# Mutating a minibinder against an archaeal response regulator

The target is a response regulator from a Nitrososphaerota archaeon, possibly a single domain of the protein.

Target sequence: MEENGSLKTMIVDDEEDNLSLYKDYLSSKGHQVTSSLTANNIMDEYENTHPDITIIDYKLPGKDGIDAAIELLTKYPSAPILFVTAYDNLNKEILRNHIFENKHIDILLKPVKLIKIETCMFNLVYKDKDSIIPHLRN

Starting minibinder sequence: MLEERVRELLDEYREEVRRSGPSEEADRRHVARLEEALKSASEEELREALDFHFELQDEAGEKDRGLILLRKTIKKALERQ

This is the structural model for those sequences.
């Protein structure tokens, strides 16, 4: 049971080169990947694709990544969400908002290694319901 | 072999850009050299080159134009298989 399975992954990042890189990498590992340059229709896309995990950058045109995550978690409290972003104060913003308490979320700061993205995806999807970003709590 | 050649071409591109700045001509030369290096590669060798590219991306640790062009070139070659 050590082999993790294929995941349906939704990625939102406003840089096309980032999306292409992450999509190519995760697809090469056997994951199904859908991608978007904006979070403006995040709820519709989530409900149409039913992803196992959503990967979001914070700095997006229009609806930003934290607002998108709040929208998703309000309706789907168990949704796994991974932030991959250059914004180094996101940890503090997450800790200040109670909607993120006891949720399956993690943050990776760019630049990030591709293997770390996949490892965090598996941790968020397969860990116990009590999984909280440990470095944020302690 | 192919991995060593790819790394050499990336180093040459990076050096050219370092000395003369980014340009469309530097990009075209880089792509042409990559296409020549990959033209006889099998589908398996191209997939191995793509995996090697991800290792090089993690090694660089940041956005790298030479790696973007490499990945696009590998994908184009795979589409022709």
């Amino acid at each position: 049971m050590e082999e993790n399975g294929s995941l349906k992954t939704m990625i939102v990042d406003d840089e096309e080169d980032n999306l292409s890189l992450y999509k190519d990498y995760l697809s090469s590992k056997g994951h199904q990947v859908t991608s978007s340059l904006t979070a403006n229709n995040i709820m519709d896309e989530y409900e149409n694709t039913h992803p196992d995990i959503t990967i979001i950058d914070y700095k997006l045109p229009g609806k930003d990544g934290i607002d998108a995550a709040i929208e998703l978690l309000t309706k789907y409290p168990s949704a796994p969400i991974l932030f991959v972003t250059a914004y180094d104060n996101l940890n503090k913003e997450i800790l200040r908002n109670h909607i993120f308490e006891n949720k399956h979320i993690d943050i990776l700061l760019k630049p990030v290694k591709l293997i770390k993205i996949e490892t965090c995806m598996f941790n968020l999807v397969y860990k116990d319901k009590d999984s909280i970003i440990p470095h944020l709590r302690n | 072999m192919l991995e060593e050649r790819v790394r050499e071409l990336l180093d040459e591109y990076r050096e050219e850009v370092r000395r003369s700045g980014p340009s469309e001509e530097a990009d075209r030369r880089h792509v042409a050299r990559l296409e020549e290096a990959l033209k006889s590669a099998s589908e398996e060798e191209l997939r191995e080159a793509l995996d090697f590219h991800f290792e090089l991306q993690d090694e660089a640790g940041e956005k790298d134009r030479g790696l973007i062009l490499l990945r696009k070139t590998i994908k184009k070659a795979l589409e022709r298989q």

All structures and binding outcomes here are computed predictions, and none has been measured in an experiment.

1. With the starting binder as the baseline, R18A in helix 1 and K75I in helix 4 give higher predicted affinity. Ile75 still rests against target Asp24 but lacks the lysine's salt bridge, while position 18 has no lasting target contact before or after. Elsewhere, binder Asp51 gains a salt bridge to target Lys29, and binder Gln57 loses touch with target Leu114. Neither mutation can be credited alone, and both enter the baseline.

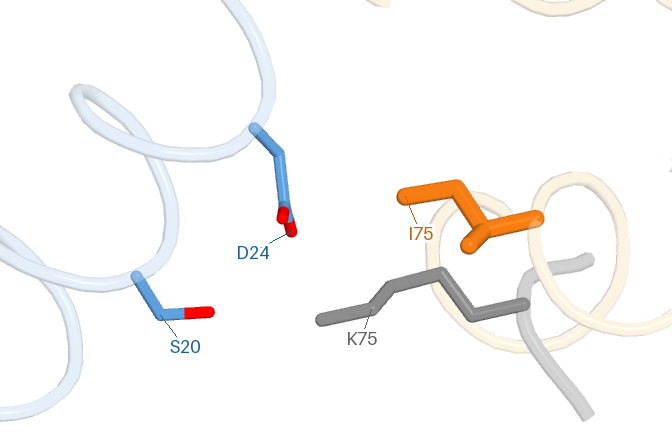
K75I beside target Ser20 and Asp24, with the old side chain in gray, the new one in orange and target residues in blue. Here and below, any dashes link polar atoms that lie close in one sampled model; only those that persist from model to model count as bonds in the text.

2. F54M in helix 3 and R71N in helix 4 are strongly disfavored by the calculation. In the baseline, Phe54 lies against target Leu21, Asp24, Tyr25 and Leu114. Binder Arg71 also touches Leu21 and Asp24, forming a salt bridge with the latter and a hydrogen bond with target Ser20. Methionine lacks the ring, and asparagine lacks the reach and charge. The mutant cannot be placed reliably on the target, and either loss could be responsible.

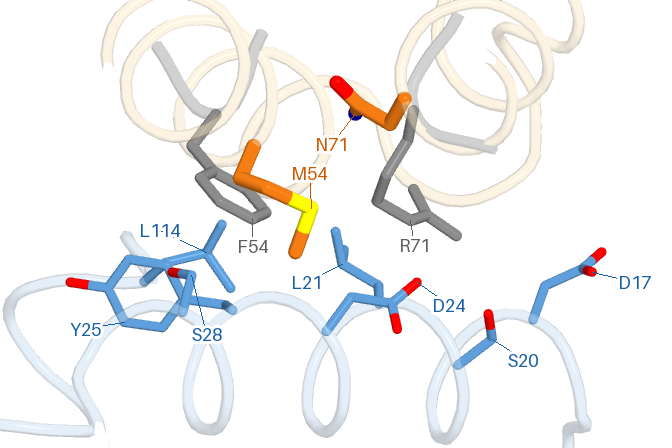
F54M and R71N overlaid on the baseline pose, near target Ser20, Leu21, Asp24, Tyr25 and Leu114.

3. Predicted affinity is lower with D51E and D58E, both in helix 3. Each keeps its charge and grows by one methylene group. Binder Glu51 retains the salt bridge to target Lys29. Binder Glu58 still touches target Lys113 and hydrogen-bonds to the backbone of target Leu114, but no longer packs against that leucine. The shorter aspartate may fit better at 58, though D51E could also contribute.

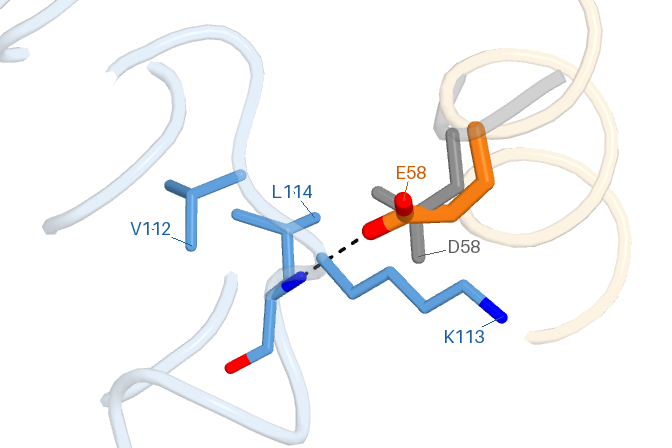
D58E with target Val112, Lys113 and Leu114.

4. The mutant carrying K63R, in the loop before helix 4, and R71I is predicted to bind much more weakly. Baseline Lys63 forms a salt bridge with target Asp17, which arginine could in principle preserve. Isoleucine at 71, however, cannot replace the polar bonds to target Ser20 and Asp24. That makes R71I the likelier cause, although there is no dependable model of the complex to confirm it.

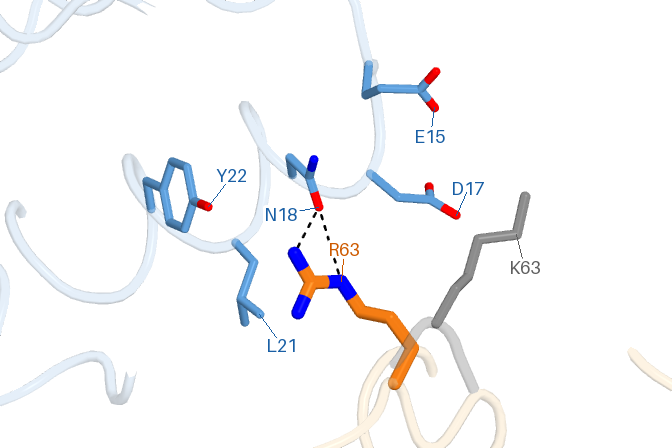
K63R among target Glu15, Asp17, Asn18, Leu21 and Tyr22.

5. Pairing D58L with K63R makes predicted affinity far lower. Leucine resembles aspartate in outline, but its side chain cannot accept the hydrogen bond that binder Asp58 receives from the backbone of target Leu114. Covering a backbone amide without supplying a partner is usually costly. This remains an inference, since the binding mode is unresolved and the loop changes too.

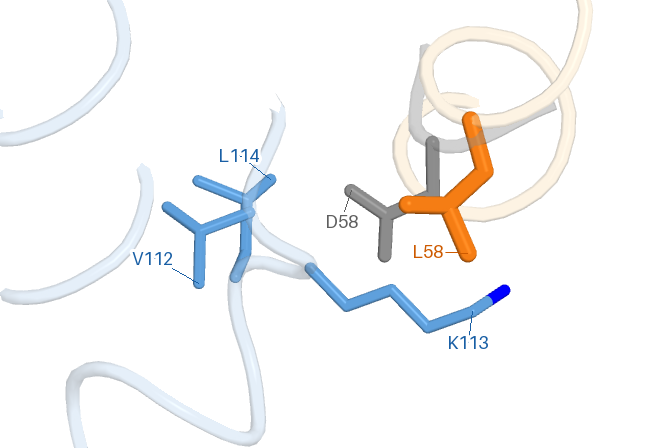
D58L superimposed on the baseline pose, beside target Val112, Lys113 and Leu114.

6. The calculation strongly disfavors F54L with R71Q. Leucine keeps binder position 54 hydrophobic but offers less surface to target Leu21, Tyr25 and Leu114. Glutamine at 71 can form hydrogen bonds, yet has no charge to pair with target Asp24. No trustworthy arrangement emerges, suggesting that general hydrophobicity or polarity is insufficient at one or both sites.

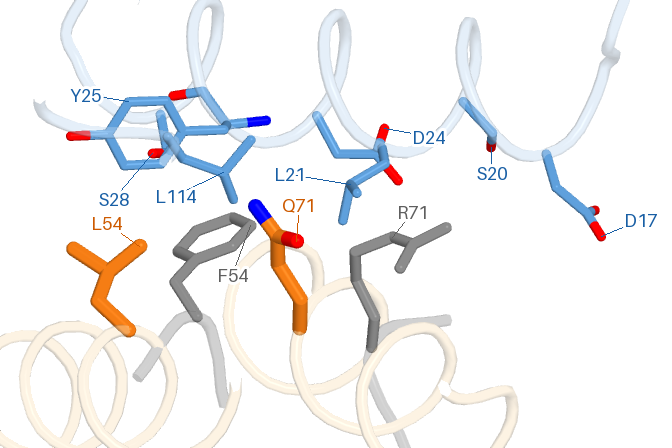
F54L and R71Q facing target Ser20, Leu21, Asp24, Tyr25 and Leu114.

7. With G61L in the loop and R71Q and K72S in helix 4, the binder is predicted to bind far more weakly. Baseline Gly61 only grazes target Pro111, and Lys72 has no persistent target partner. The mutant's placement is uncertain. Losing the arginine's bonds is a plausible cause, but replacing a flexible glycine with leucine might also strain the loop.

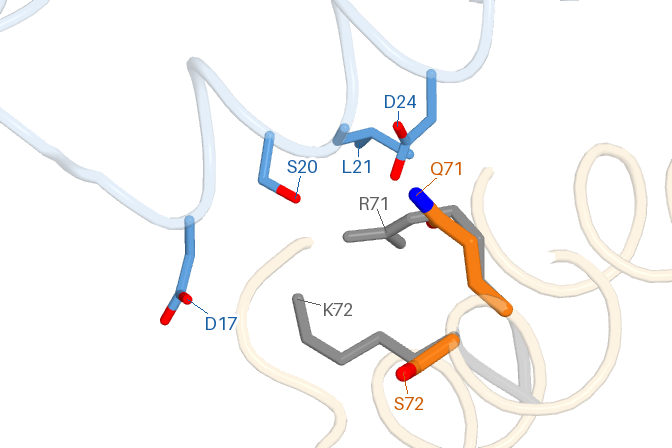
R71Q and K72S mapped onto the baseline pose, with target Asp17, Ser20, Leu21 and Asp24.

8. D51M alone, in helix 3, is strongly disfavored. Neutral methionine cannot keep the aspartate's salt bridge to target Lys29, and the prediction no longer settles on a binding mode. Glutamate preserves that bridge in mutant 3, where the setback is smaller, so negative charge appears valuable here.

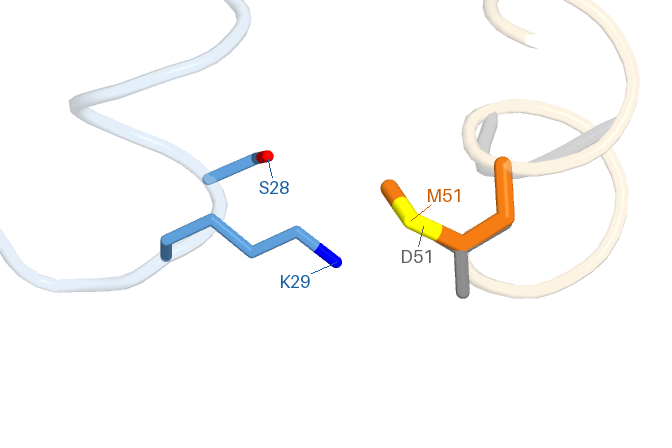
D51M overlaid on the baseline pose, next to target Ser28 and Lys29.

9. Predicted affinity is much lower for F54M combined with R71H. Histidine is shorter than arginine and mostly uncharged at neutral pH, so it is unlikely to link target Ser20 and Asp24 in the same way. Methionine again removes the binder's aromatic contact with target Tyr25 and its neighbors. The complex is poorly defined, and the two effects cannot be separated.

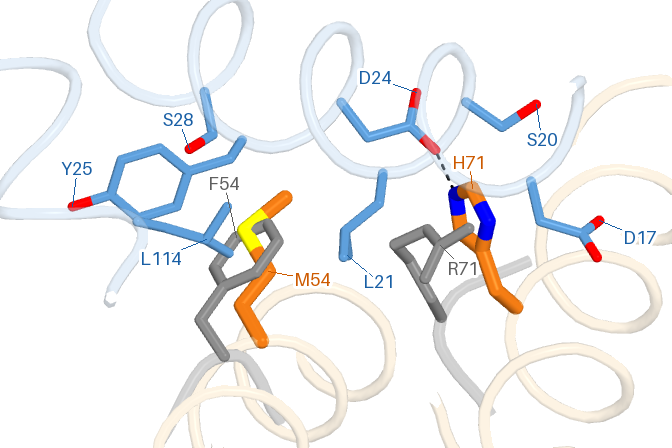
F54M and R71H with target Ser20, Leu21, Asp24, Tyr25 and Leu114.

10. D58S and I75A yield a mutant predicted to bind much more weakly. Serine is uncharged and may be too short to reach the backbone of target Leu114, while alanine removes most of the side chain that leans on target Asp24. Either shortening could matter, as the mutant has no reliable position on the target to inspect.

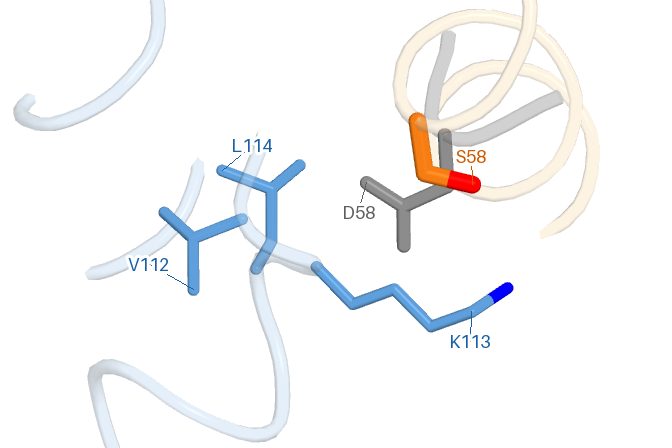
D58S placed on the baseline pose, near target Val112, Lys113 and Leu114.

11. H53N, in helix 3, is favored by the calculation. The histidine only brushes target Leu21, and the asparagine makes no sustained target contact, so contacts at this position do not explain the gain. Binder Lys72 now hydrogen-bonds to target Ser20, which may reflect a small adjustment in how the helices sit. H53N joins R18A and K75I in the baseline.

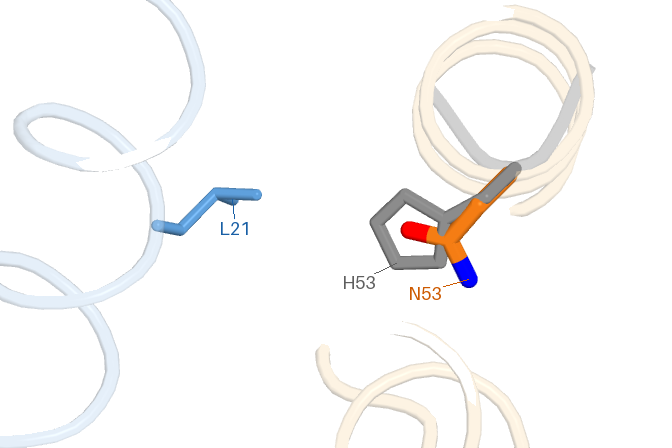
H53N alongside target Leu21.

12. Combining D58E with K63E leaves predicted affinity far lower. In this baseline, Lys63 forms its salt bridge with target Glu15. A glutamate there would bring negative charge toward both Glu15 and nearby Asp17. Such repulsion, added to a possibly poorer fit at binder position 58, could explain why no convincing complex is found.

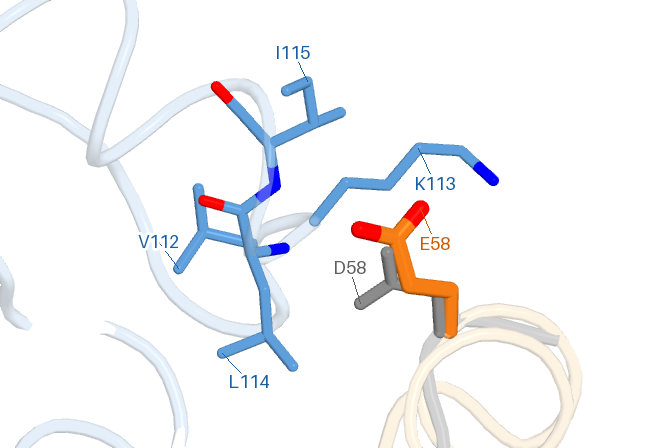
D58E superimposed on the baseline pose, with target Val112, Lys113, Leu114 and Ile115.

13. The triple mutant F54M, Q57D and R71Q is heavily disfavored. All three original binder residues touch target Leu21, with Phe54 and Gln57 approaching from helix 3 and Arg71 from helix 4. Aspartate at 57 would put a shorter, charged side chain beside that hydrophobic residue. The docking is uncertain, and the other two mutations already appear in strongly disfavored mutants, so little can be concluded about Q57D itself.

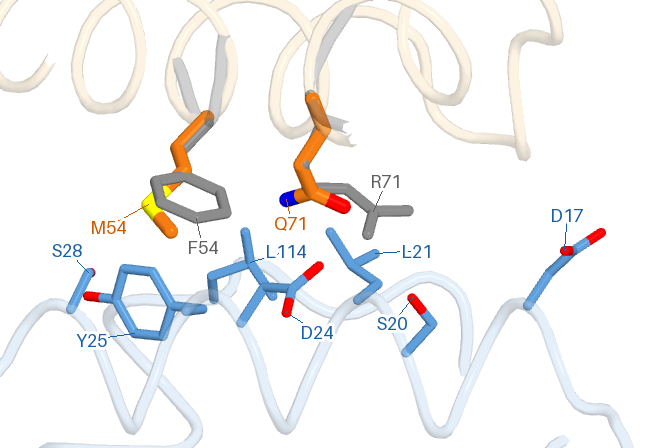
F54M and R71Q mapped onto the baseline pose, near target Ser20, Leu21, Asp24, Tyr25 and Leu114.

14. With F54L on its own, the binder is predicted to bind far more weakly. Exchanging the ring for a smaller, branched side chain is enough to leave the complex unresolved, even with binder Arg71 intact. The patch formed by target Leu21, Asp24, Tyr25 and Leu114 probably suits the broad, flat face of phenylalanine. This also cautions against blaming Arg71 mutations whenever both positions change.

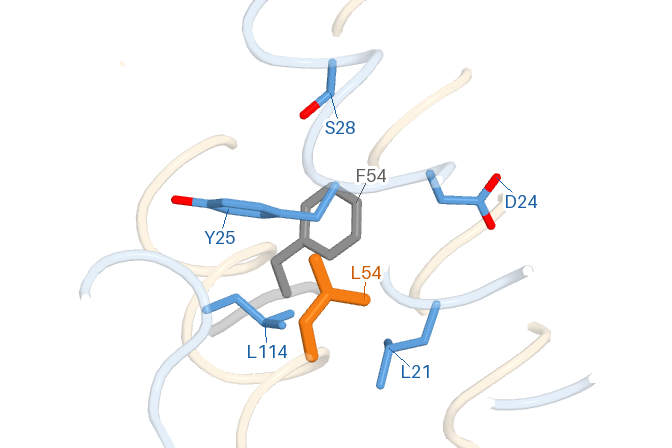
F54L amid target Leu21, Asp24, Tyr25, Ser28 and Leu114.

15. Q57E, D58E and R71V together give much lower predicted affinity. They add a charge beside target Leu21, lengthen the side chain that meets the backbone of target Leu114, and remove the arginine's bonds to target Ser20 and Asp24. The binder also becomes more negative opposite an acidic target helix. Any of these could contribute, and no credible bound structure is available to distinguish them.

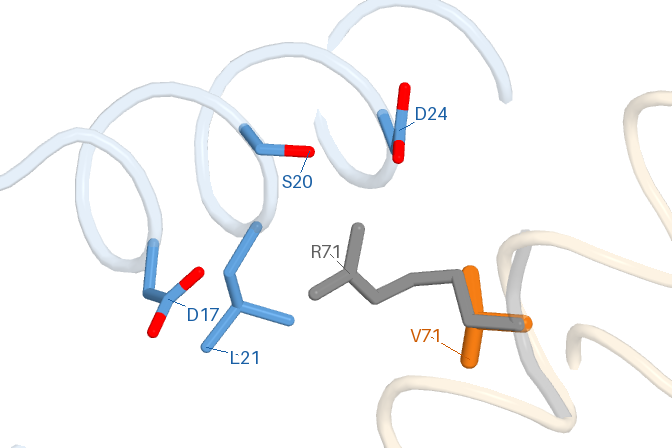
R71V overlaid on the baseline pose, beside target Asp17, Ser20, Leu21 and Asp24.

16. The mutant with L34V in helix 2 and K63I in the loop is predicted to bind more tightly. Position 34 has no regular target contact in either form. Position 63 trades its salt bridge with target Glu15 for packing against target Asp17. Exposed salt bridges often contribute little, so a close-fitting nonpolar side chain may serve better, although an internal effect of L34V cannot be excluded. Both mutations pass into the baseline.

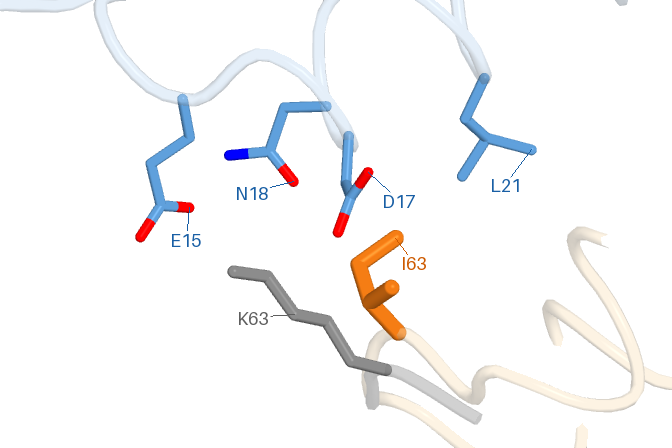
K63I near target Glu15, Asp17, Asn18 and Leu21.

17. R14E in helix 1 and F52V in helix 3 leave predicted affinity essentially unchanged. Neither position engages the target consistently before or after, which may be why a charge reversal and the loss of a ring are tolerated together. The mutations are not carried forward.

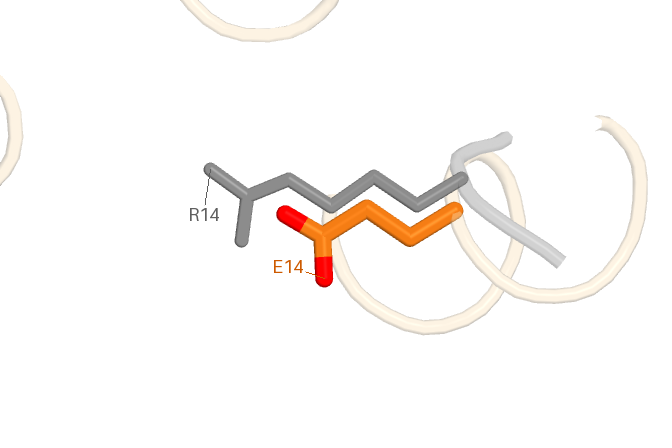
R14E on the binder, with no target residue close enough to draw.

18. The calculation strongly disfavors F54W with R71Q. Tryptophan keeps an aromatic face but may be too bulky for the space between target Leu21, Tyr25 and Leu114. Glutamine again forfeits the salt bridge to target Asp24. With the binder's orientation in doubt and both positions changed, this does not establish how tryptophan would fare alone.

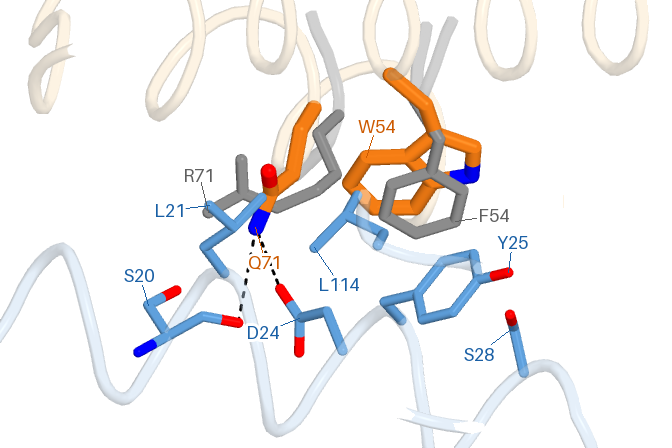
F54W and R71Q opposite target Ser20, Leu21, Asp24, Tyr25 and Leu114.

19. With S20R in the binder's helix 1 and P22E and D64S in its loops, predicted affinity is higher. None of these positions holds a stable target contact before or after, so direct contacts do not explain the result. One possibility is that removing binder Asp64 eases repulsion from the acidic region around target Asp17. All three mutations enter the baseline.

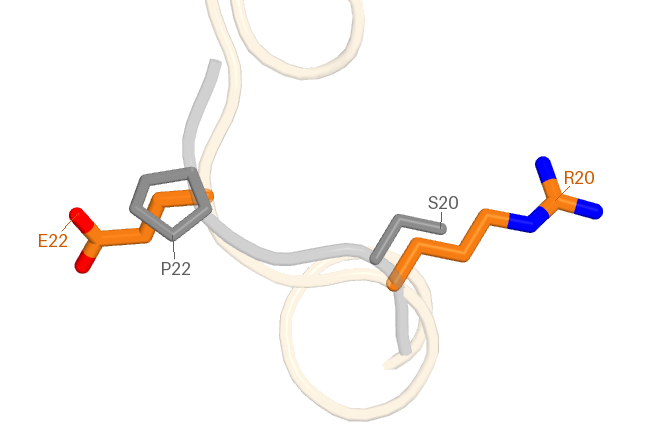
Binder mutations S20R and P22E, with no target residue near enough to show.

Mutant 19 is the best design overall, with predicted affinity far higher than that of the starting binder and a confidently modelled interface. It carries R18A, S20R, P22E, L34V, H53N, K63I, D64S and K75I.

Final sequence: MLEERVRELLDEYREEVARRGESEEADRRHVARVEEALKSASEEELREALDFNFELQDEAGEISRGLILLRKTIIKALERQ

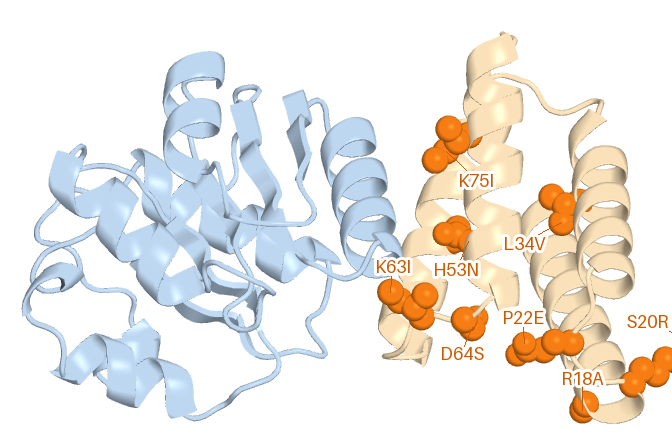
The final complex, with the target in pale blue, the binder in pale orange and side chains that differ from the start as orange spheres.

Against this target, the predictions favor a hydrophobic center bordered by well-placed polar groups. Binder position 54 is best left as phenylalanine, covering target Leu21, Tyr25 and Leu114, and position 51 as an acid that pairs with target Lys29. Single mutations support both choices. The predictions also favor keeping the short Asp58 for its hydrogen bond to the backbone of target Leu114, and the long, positive Arg71 for target Ser20 and Asp24. Every mutant that replaces either is disfavored, although neither is ever changed alone.

Around this center, the final binder keeps Gln57 against target Leu21, and its Lys72 bonds to target Ser20 and Asp24. Nonpolar side chains appear to suit the edges, where Ile63 lies on target Asp17, Asn18 and Leu21, and Ile75 on target Asp24. The calculations argue against shrinking Phe54 or neutralizing Asp51 and, less directly, against resizing Asp58, shortening and neutralizing Arg71, or placing an acid at 63. The favored mutants all preserve Asp51, Phe54, Asp58 and Arg71 while changing the rim of the interface or positions beyond it.